Side-chain swaps in an antibody Fv against a Burkholderiales glyoxalase

The target is a glyoxalase from Burkholderiales, possibly a single domain of it: MDSARRGAEARAFVPASDFARSQQFYLDLGFAREFAQADLAGFRLGSTAFLLQNFHVPEHTANFQMHLTLADLDGFWAKLQRDSLAERYGVRAEPPSVKPWGLKDMVLFDPSGVLWRIAQRLELPT

The starting design is an antibody Fv: VH: EVQLVESGGGLVQPDGSLRLSCAVSGYSISSGSMFNWIRQTPGKGLEWVASVFGNTVEFYNPSVKGRITISRDGSKNTFYLQMNSLRAEDTAVYYCAKTVSVDGTVGLAVWGQGTLVTVSS VL: DIQLTQSPSSLSASVGDRVTITCRASKSVIYEGNNYLNWYQQKPGRAPKLLIYAASRLESGVPSRFSGSGSGTDFTLTISSLQPEDFATYYCQQAYELPLTFGQGTKVEIK

All structures and binding effects here are computed, and none has been measured. Binder residues carry H: for the heavy chain or L: for the light, numbered sequentially along each chain. Target residues have no prefix.

The starting design sits over the target's Pro100–Trp101 loop and the strands beside it. H:Met34 and L:Leu100 rest on Pro100, while H:Phe53, L:Tyr31 and L:Tyr36 surround Trp101. CDR-L3 runs along Ser97 to Lys99, with a backbone hydrogen bond between L:Leu98 and Val98. CDR-H2 reaches Leu122 and Glu123, and CDR-L1 reaches Arg117 and Glu94, which forms a salt bridge with L:Lys27. Each round is compared with the working design, the best one so far.

1. This round looks at H:F53P/H:V57Y/L:I30E/L:L98I. H:Phe53 lies against Trp101 and Gly102, H:Val57 against Glu123, and L:Leu98 against Val98 and Pro100, while L:Ile30 makes a backbone hydrogen bond to Arg117. Predicted call: binding is about the same, so the starting design stays. H:Tyr57 spreads over Gly102, Leu122, Leu124 and Pro125, and L:Ile98 keeps the leucine's contacts. However, H:Pro53 only grazes Pro100, L:Glu30 only grazes Arg117, and H:Met34 and H:Asn55 lose their contacts. Gains and losses may cancel.

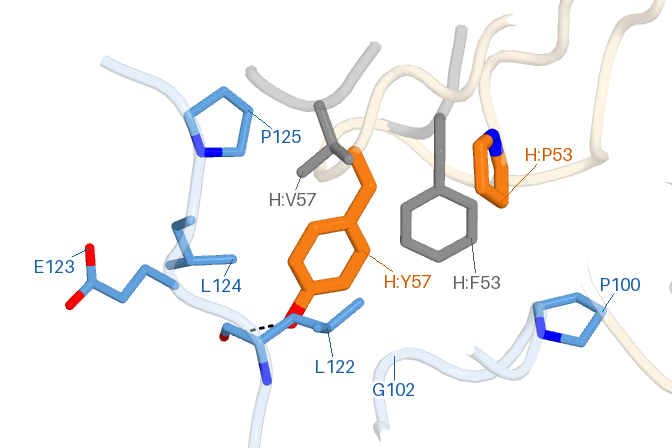
H:V57Y and H:F53P near Pro100, Gly102 and Leu122 to Pro125, with the old binder laid onto the new pose, old side chains gray, new ones orange and target residues blue. Only one of the repeated predictions is pictured each time, with dashes for its possible hydrogen bonds; the text goes by what most predictions agree on, which may be fewer bonds.

2. The swap is H:V57N, replacing the valine that leans on Glu123. It leaves the Fv a stronger predicted binder and enters the working design. H:Asn57 only brushes Leu122 and Glu123, but H:Phe53 now meets Leu122 and H:Val106 meets Trp101. A polar amide may suit the edge of this acidic loop better than valine and let its neighbours settle.

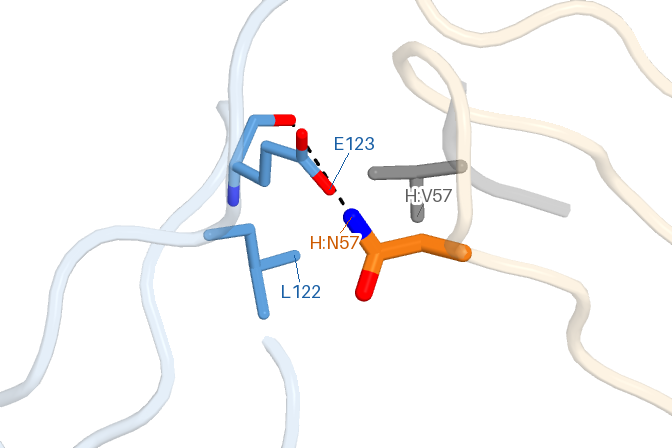
H:V57N beside Leu122 and Glu123.

3. Next is H:N57P/L:Y36F. H:Asn57 lightly touches Leu122 and Glu123, and L:Tyr36 lies against Trp101. For predicted binding, the pair is detrimental and is dropped. L:Phe36 keeps the Trp101 contact and H:Pro57 reaches Leu124, but H:Phe53 leaves Leu122. Hydrogen bonds from H:Thr56 to Glu123 and from L:Tyr31 to His67 also disappear. Proline's rigid backbone may distort CDR-H2, though the missing tyrosine hydroxyl could share the blame.

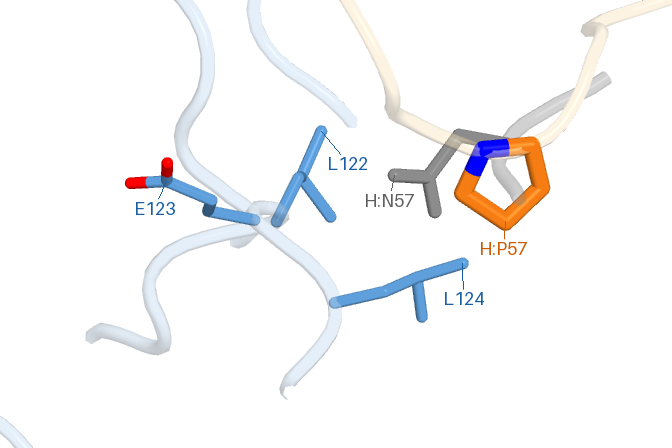
H:N57P with Leu122, Glu123 and Leu124.

4. The swaps are H:G32W/H:S101L/L:Y31L/L:Y96M. Neither heavy-chain residue has a steady target contact. L:Tyr31 hydrogen-bonds to His67 and Asp105 and nestles among Lys99, Trp101 and Arg117, while L:Tyr96 lies along Lys99. After these swaps, the Fv is expected to bind far more loosely, and they are discarded. The complex cannot be modelled with confidence, so new contacts are unknown. Losing L:Tyr31 is a plausible cause, since leucine has neither its flat ring nor its hydroxyl, but any of the four could contribute.

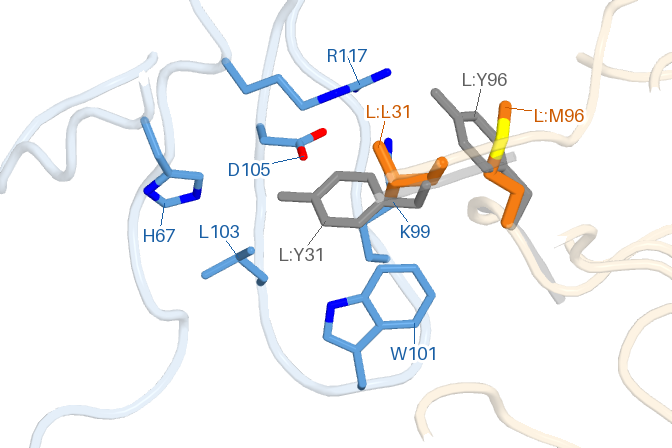
L:Y31L and L:Y96M with His67, Lys99, Trp101, Asp105 and Arg117.

5. This round looks at H:S30A/H:F59V. H:Ser30 has no steady contact, and H:Phe59 spans Val98 and Leu122. Predicted call: binding is greatly reduced, and the working design stands. Neither new residue holds the target, and H:Val106 and L:Tyr31 slip off Trp101 and Lys99, respectively. Valine is probably too short to bridge the two hydrophobic side chains, although it is not tested alone.

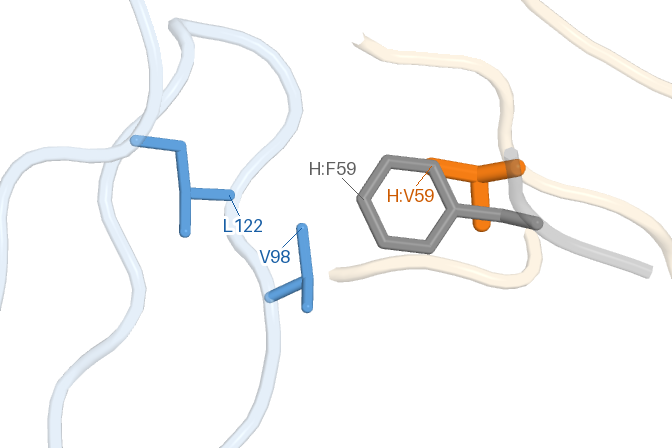
H:F59V with Val98 and Leu122.

6. The set is H:F53Y/H:T99V/H:S101K/H:L108I. H:Phe53 rests on Gly102 and Leu122, and the three CDR-H3 residues have no steady contact. The set leaves the Fv a stronger predicted binder, and all four swaps carry forward. H:Tyr53 keeps the ring's contacts and H:Val99 gains one with Pro100, while H:Lys101 and H:Ile108 make none that persists. Extra nonpolar surface against the proline may help, as may a hydroxyl near the polar loop, but the credit cannot be divided.

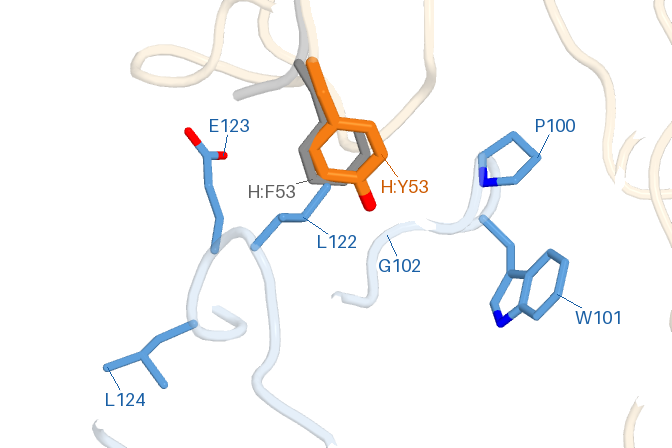
H:F53Y among Pro100, Trp101, Gly102, Leu122 and Glu123.

7. Next is L:Y31D/L:E97P. L:Tyr31 holds its network with His67, Lys99, Trp101, Asp105 and Arg117. L:Glu97 hydrogen-bonds to Ser97 and forms a salt bridge with Lys99. For predicted binding, the pair is severely detrimental and is rejected. No reliable pose emerges. Aspartate would remove the ring and put negative charge near Asp105, while proline would remove the salt bridge and constrain CDR-L3. Either could be enough.

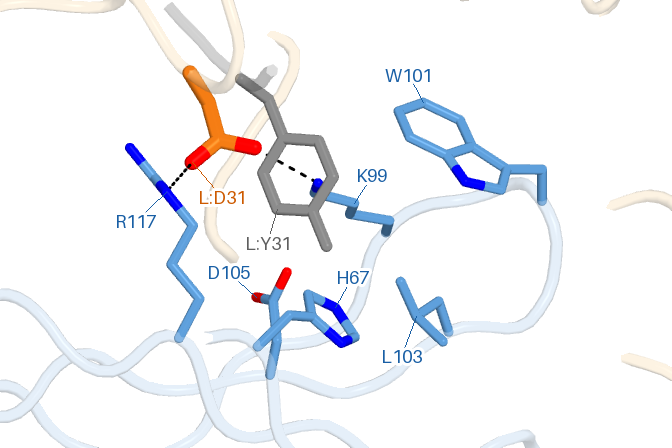
L:Y31D with His67, Lys99, Trp101, Asp105 and Arg117.

8. The swaps are H:Y53H/H:K101R/L:E32D/L:Y36W. H:Tyr53 covers Gly102 and Leu122, H:Lys101 has no steady contact, L:Glu32 skims His67, and L:Tyr36 meets Trp101. After these swaps, the Fv is predicted to bind much more loosely, so none is kept. H:His53 retains Gly102 but loses Leu122, and H:Arg101 and L:Asp32 have no steady partner. L:Trp36 still meets Trp101, but H:Val106 no longer does. A smaller, more polar ring at H:53 and crowding around Trp101 are both possible causes.

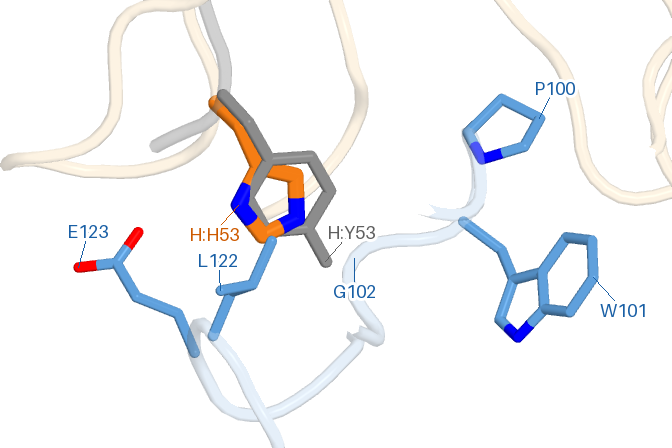
H:Y53H among Pro100, Trp101, Gly102, Leu122 and Glu123.

9. This round looks at L:I30T/L:Y96F. Both old residues hydrogen-bond to Arg117, L:Ile30 through its backbone, and L:Tyr96 also lies along Lys99. Predicted call: binding is reduced, and the pair is set aside. L:Phe96 stays on Lys99 but has no hydroxyl to offer Arg117, and L:Thr30 loses steady contact. Giving up both bonds to the arginine probably accounts for the decline.

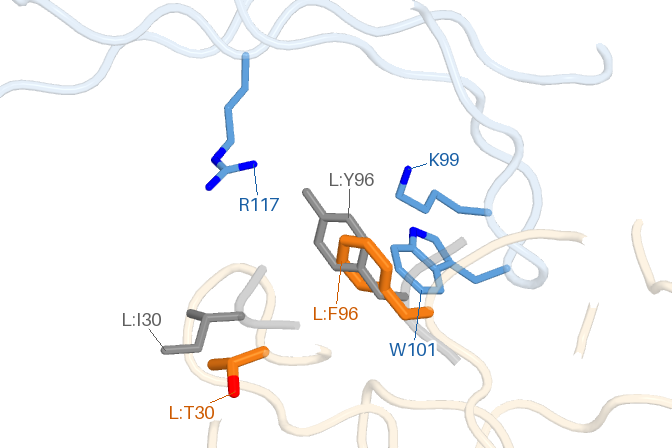
L:Y96F and L:I30T with Lys99, Trp101 and Arg117.

10. The pair is H:N57D/L:E97Q. In the working design, H:Asn57 hydrogen-bonds to the backbone of Leu122, and L:Glu97 engages Ser97 and Lys99. The pair leaves the Fv a weaker predicted binder and is dropped. L:Gln97 keeps the Ser97 hydrogen bond and still touches Lys99, but the salt bridge is gone. H:Asp57 loses its bond and only grazes Leu122 and Glu123. Both charge changes look unhelpful, since one removes an acid beside a lysine and the other adds one beside a glutamate.

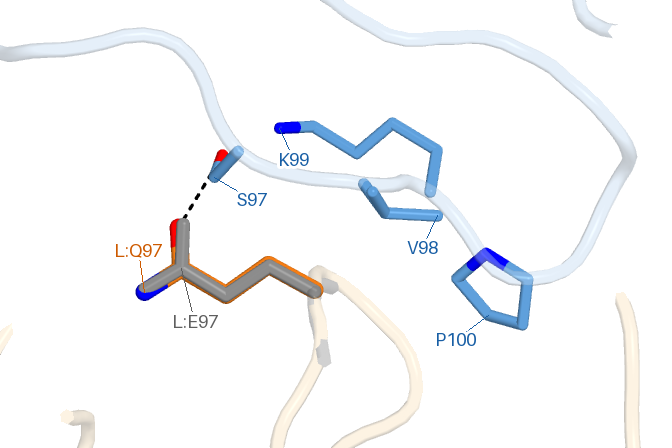
L:E97Q beside Ser97, Val98, Lys99 and Pro100.

11. The swap is H:N55A, at a residue with a backbone hydrogen bond to Glu123. For predicted binding, it is neutral, and the working design keeps its asparagine. H:Ala55 makes the same bond, which suggests that the amide side chain contributes little.

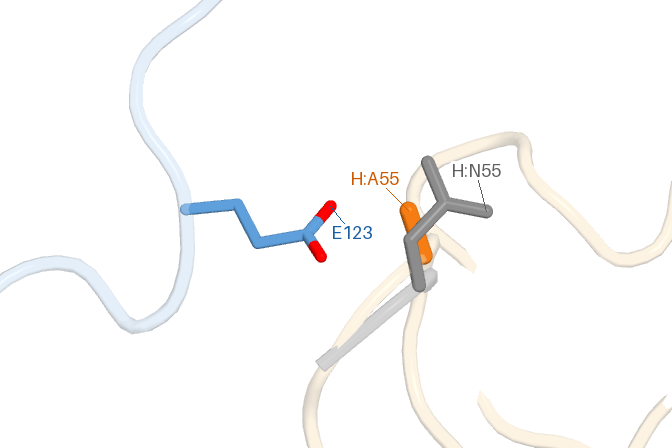
H:N55A beside Glu123.

12. The pair is H:N55A/L:E32G. H:Asn55 has its backbone bond to Glu123, and L:Glu32 skims His67. After both swaps, the Fv is predicted to bind more tightly, and this becomes the working design. H:Ala55 preserves the bond, and L:Gly32 has no steady contact. Because H:N55A alone is neutral, the gain points to L:E32G, at least alongside the alanine. No new contact explains it. Glycine may relax the loop next to L:Tyr31, or remove a poorly placed charge.

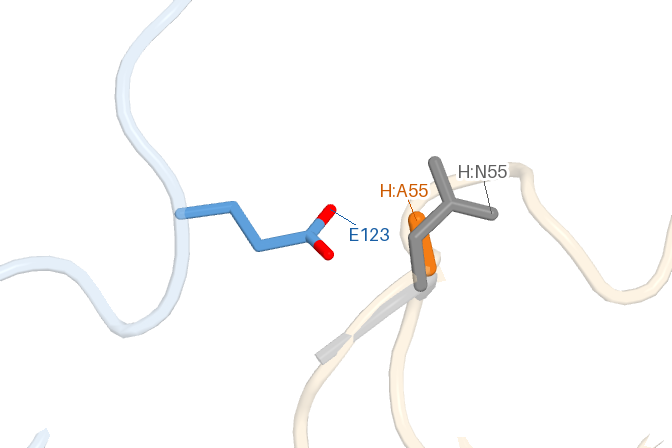
The H:N55A swap of this pair, with Glu123.

13. This round looks at H:F59L, replacing the ring that spans Val98 and Leu122. Predicted call: binding is greatly reduced, so phenylalanine stays. H:Leu59 hardly reaches Val98 and misses Leu122. The backbone bonds from H:Ala55 and H:Thr56 to Glu123 vanish, as does the contact of L:Tyr31 with Lys99. This single swap echoes round 5 and suggests that hydrophobicity is not enough here, with the ring's reach helping to seat all of CDR-H2.

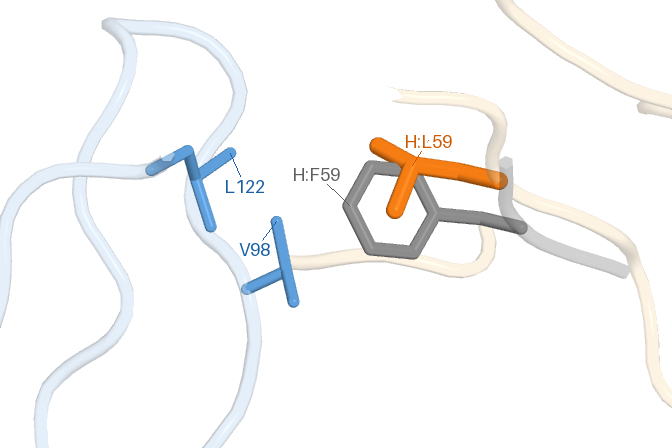
H:F59L with Val98 and Leu122.

14. The swap is H:M34I, at the methionine resting on Pro100. It leaves the Fv a weaker predicted binder and is not kept. H:Ile34 touches Trp101 instead, and CDR-H2 loses its hydrogen bonds from H:Ala55 and H:Thr56 to Glu123 and from H:Asn57 to Leu122. The flexible, unbranched methionine probably fits the proline in a way that branched isoleucine cannot, and the shift seems to spread to the adjacent loop.

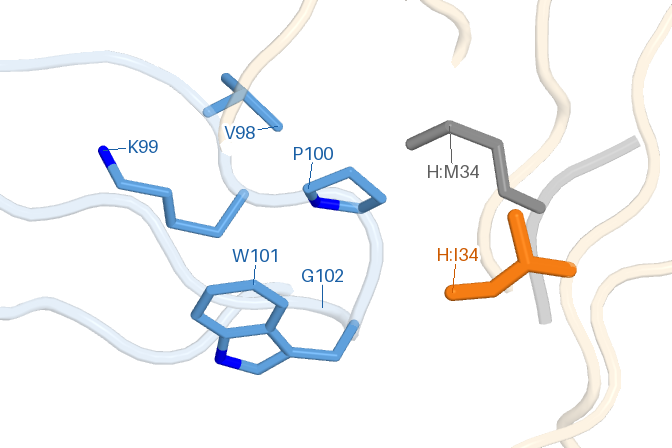
H:M34I with target residues Val98 to Gly102.

The best design overall comes from round 12 and carries H:F53Y/H:N55A/H:V57N/H:T99V/H:S101K/H:L108I/L:E32G. It is predicted to bind far better than the start, with a confidently modelled interface in which H:Tyr53 also touches Glu123 and H:Lys101 lies against Trp101.

Its sequence is: VH: EVQLVESGGGLVQPDGSLRLSCAVSGYSISSGSMFNWIRQTPGKGLEWVASVYGATNEFYNPSVKGRITISRDGSKNTFYLQMNSLRAEDTAVYYCAKVVKVDGTVGIAVWGQGTLVTVSS VL: DIQLTQSPSSLSASVGDRVTITCRASKSVIYGGNNYLNWYQQKPGRAPKLLIYAASRLESGVPSRFSGSGSGTDFTLTISSLQPEDFATYYCQQAYELPLTFGQGTKVEIK

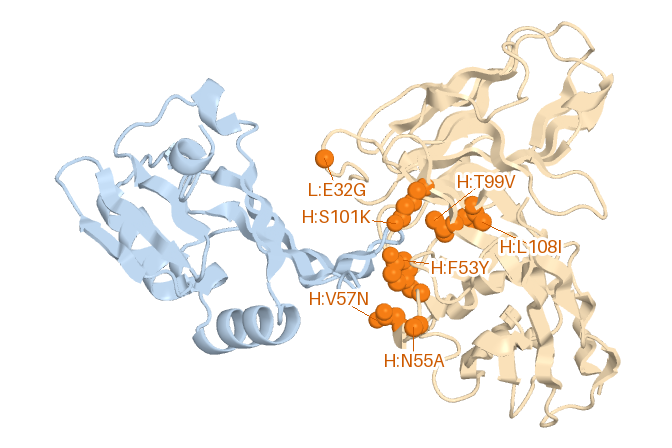
The whole final complex, with the target pale blue, the binder pale orange and side chains that differ from the start as orange spheres.

Against this target, the predictions favor close nonpolar packing flanked by well-placed polar bonds. Single swaps give the clearest support to phenylalanine at H:59 across Val98 and Leu122, methionine at H:34 on Pro100, and asparagine over valine at H:57 near the Leu122 backbone. Grouped swaps suggest keeping tyrosine at L:31 for the His67–Asp105 site, tyrosine at L:96 and isoleucine at L:30 for Arg117, glutamate at L:97 for Lys99, and a six-membered aromatic ring at H:53 over Gly102 and Leu122. H:55 bonds through its backbone and tolerates alanine, and glycine appears to suit L:32. The predictions disfavor smaller aliphatic residues at H:59 and isoleucine at H:34. Less certainly, they argue against proline or aspartate at H:57 and against removing the tyrosine hydroxyls or the acid that engage the target's charged side chains.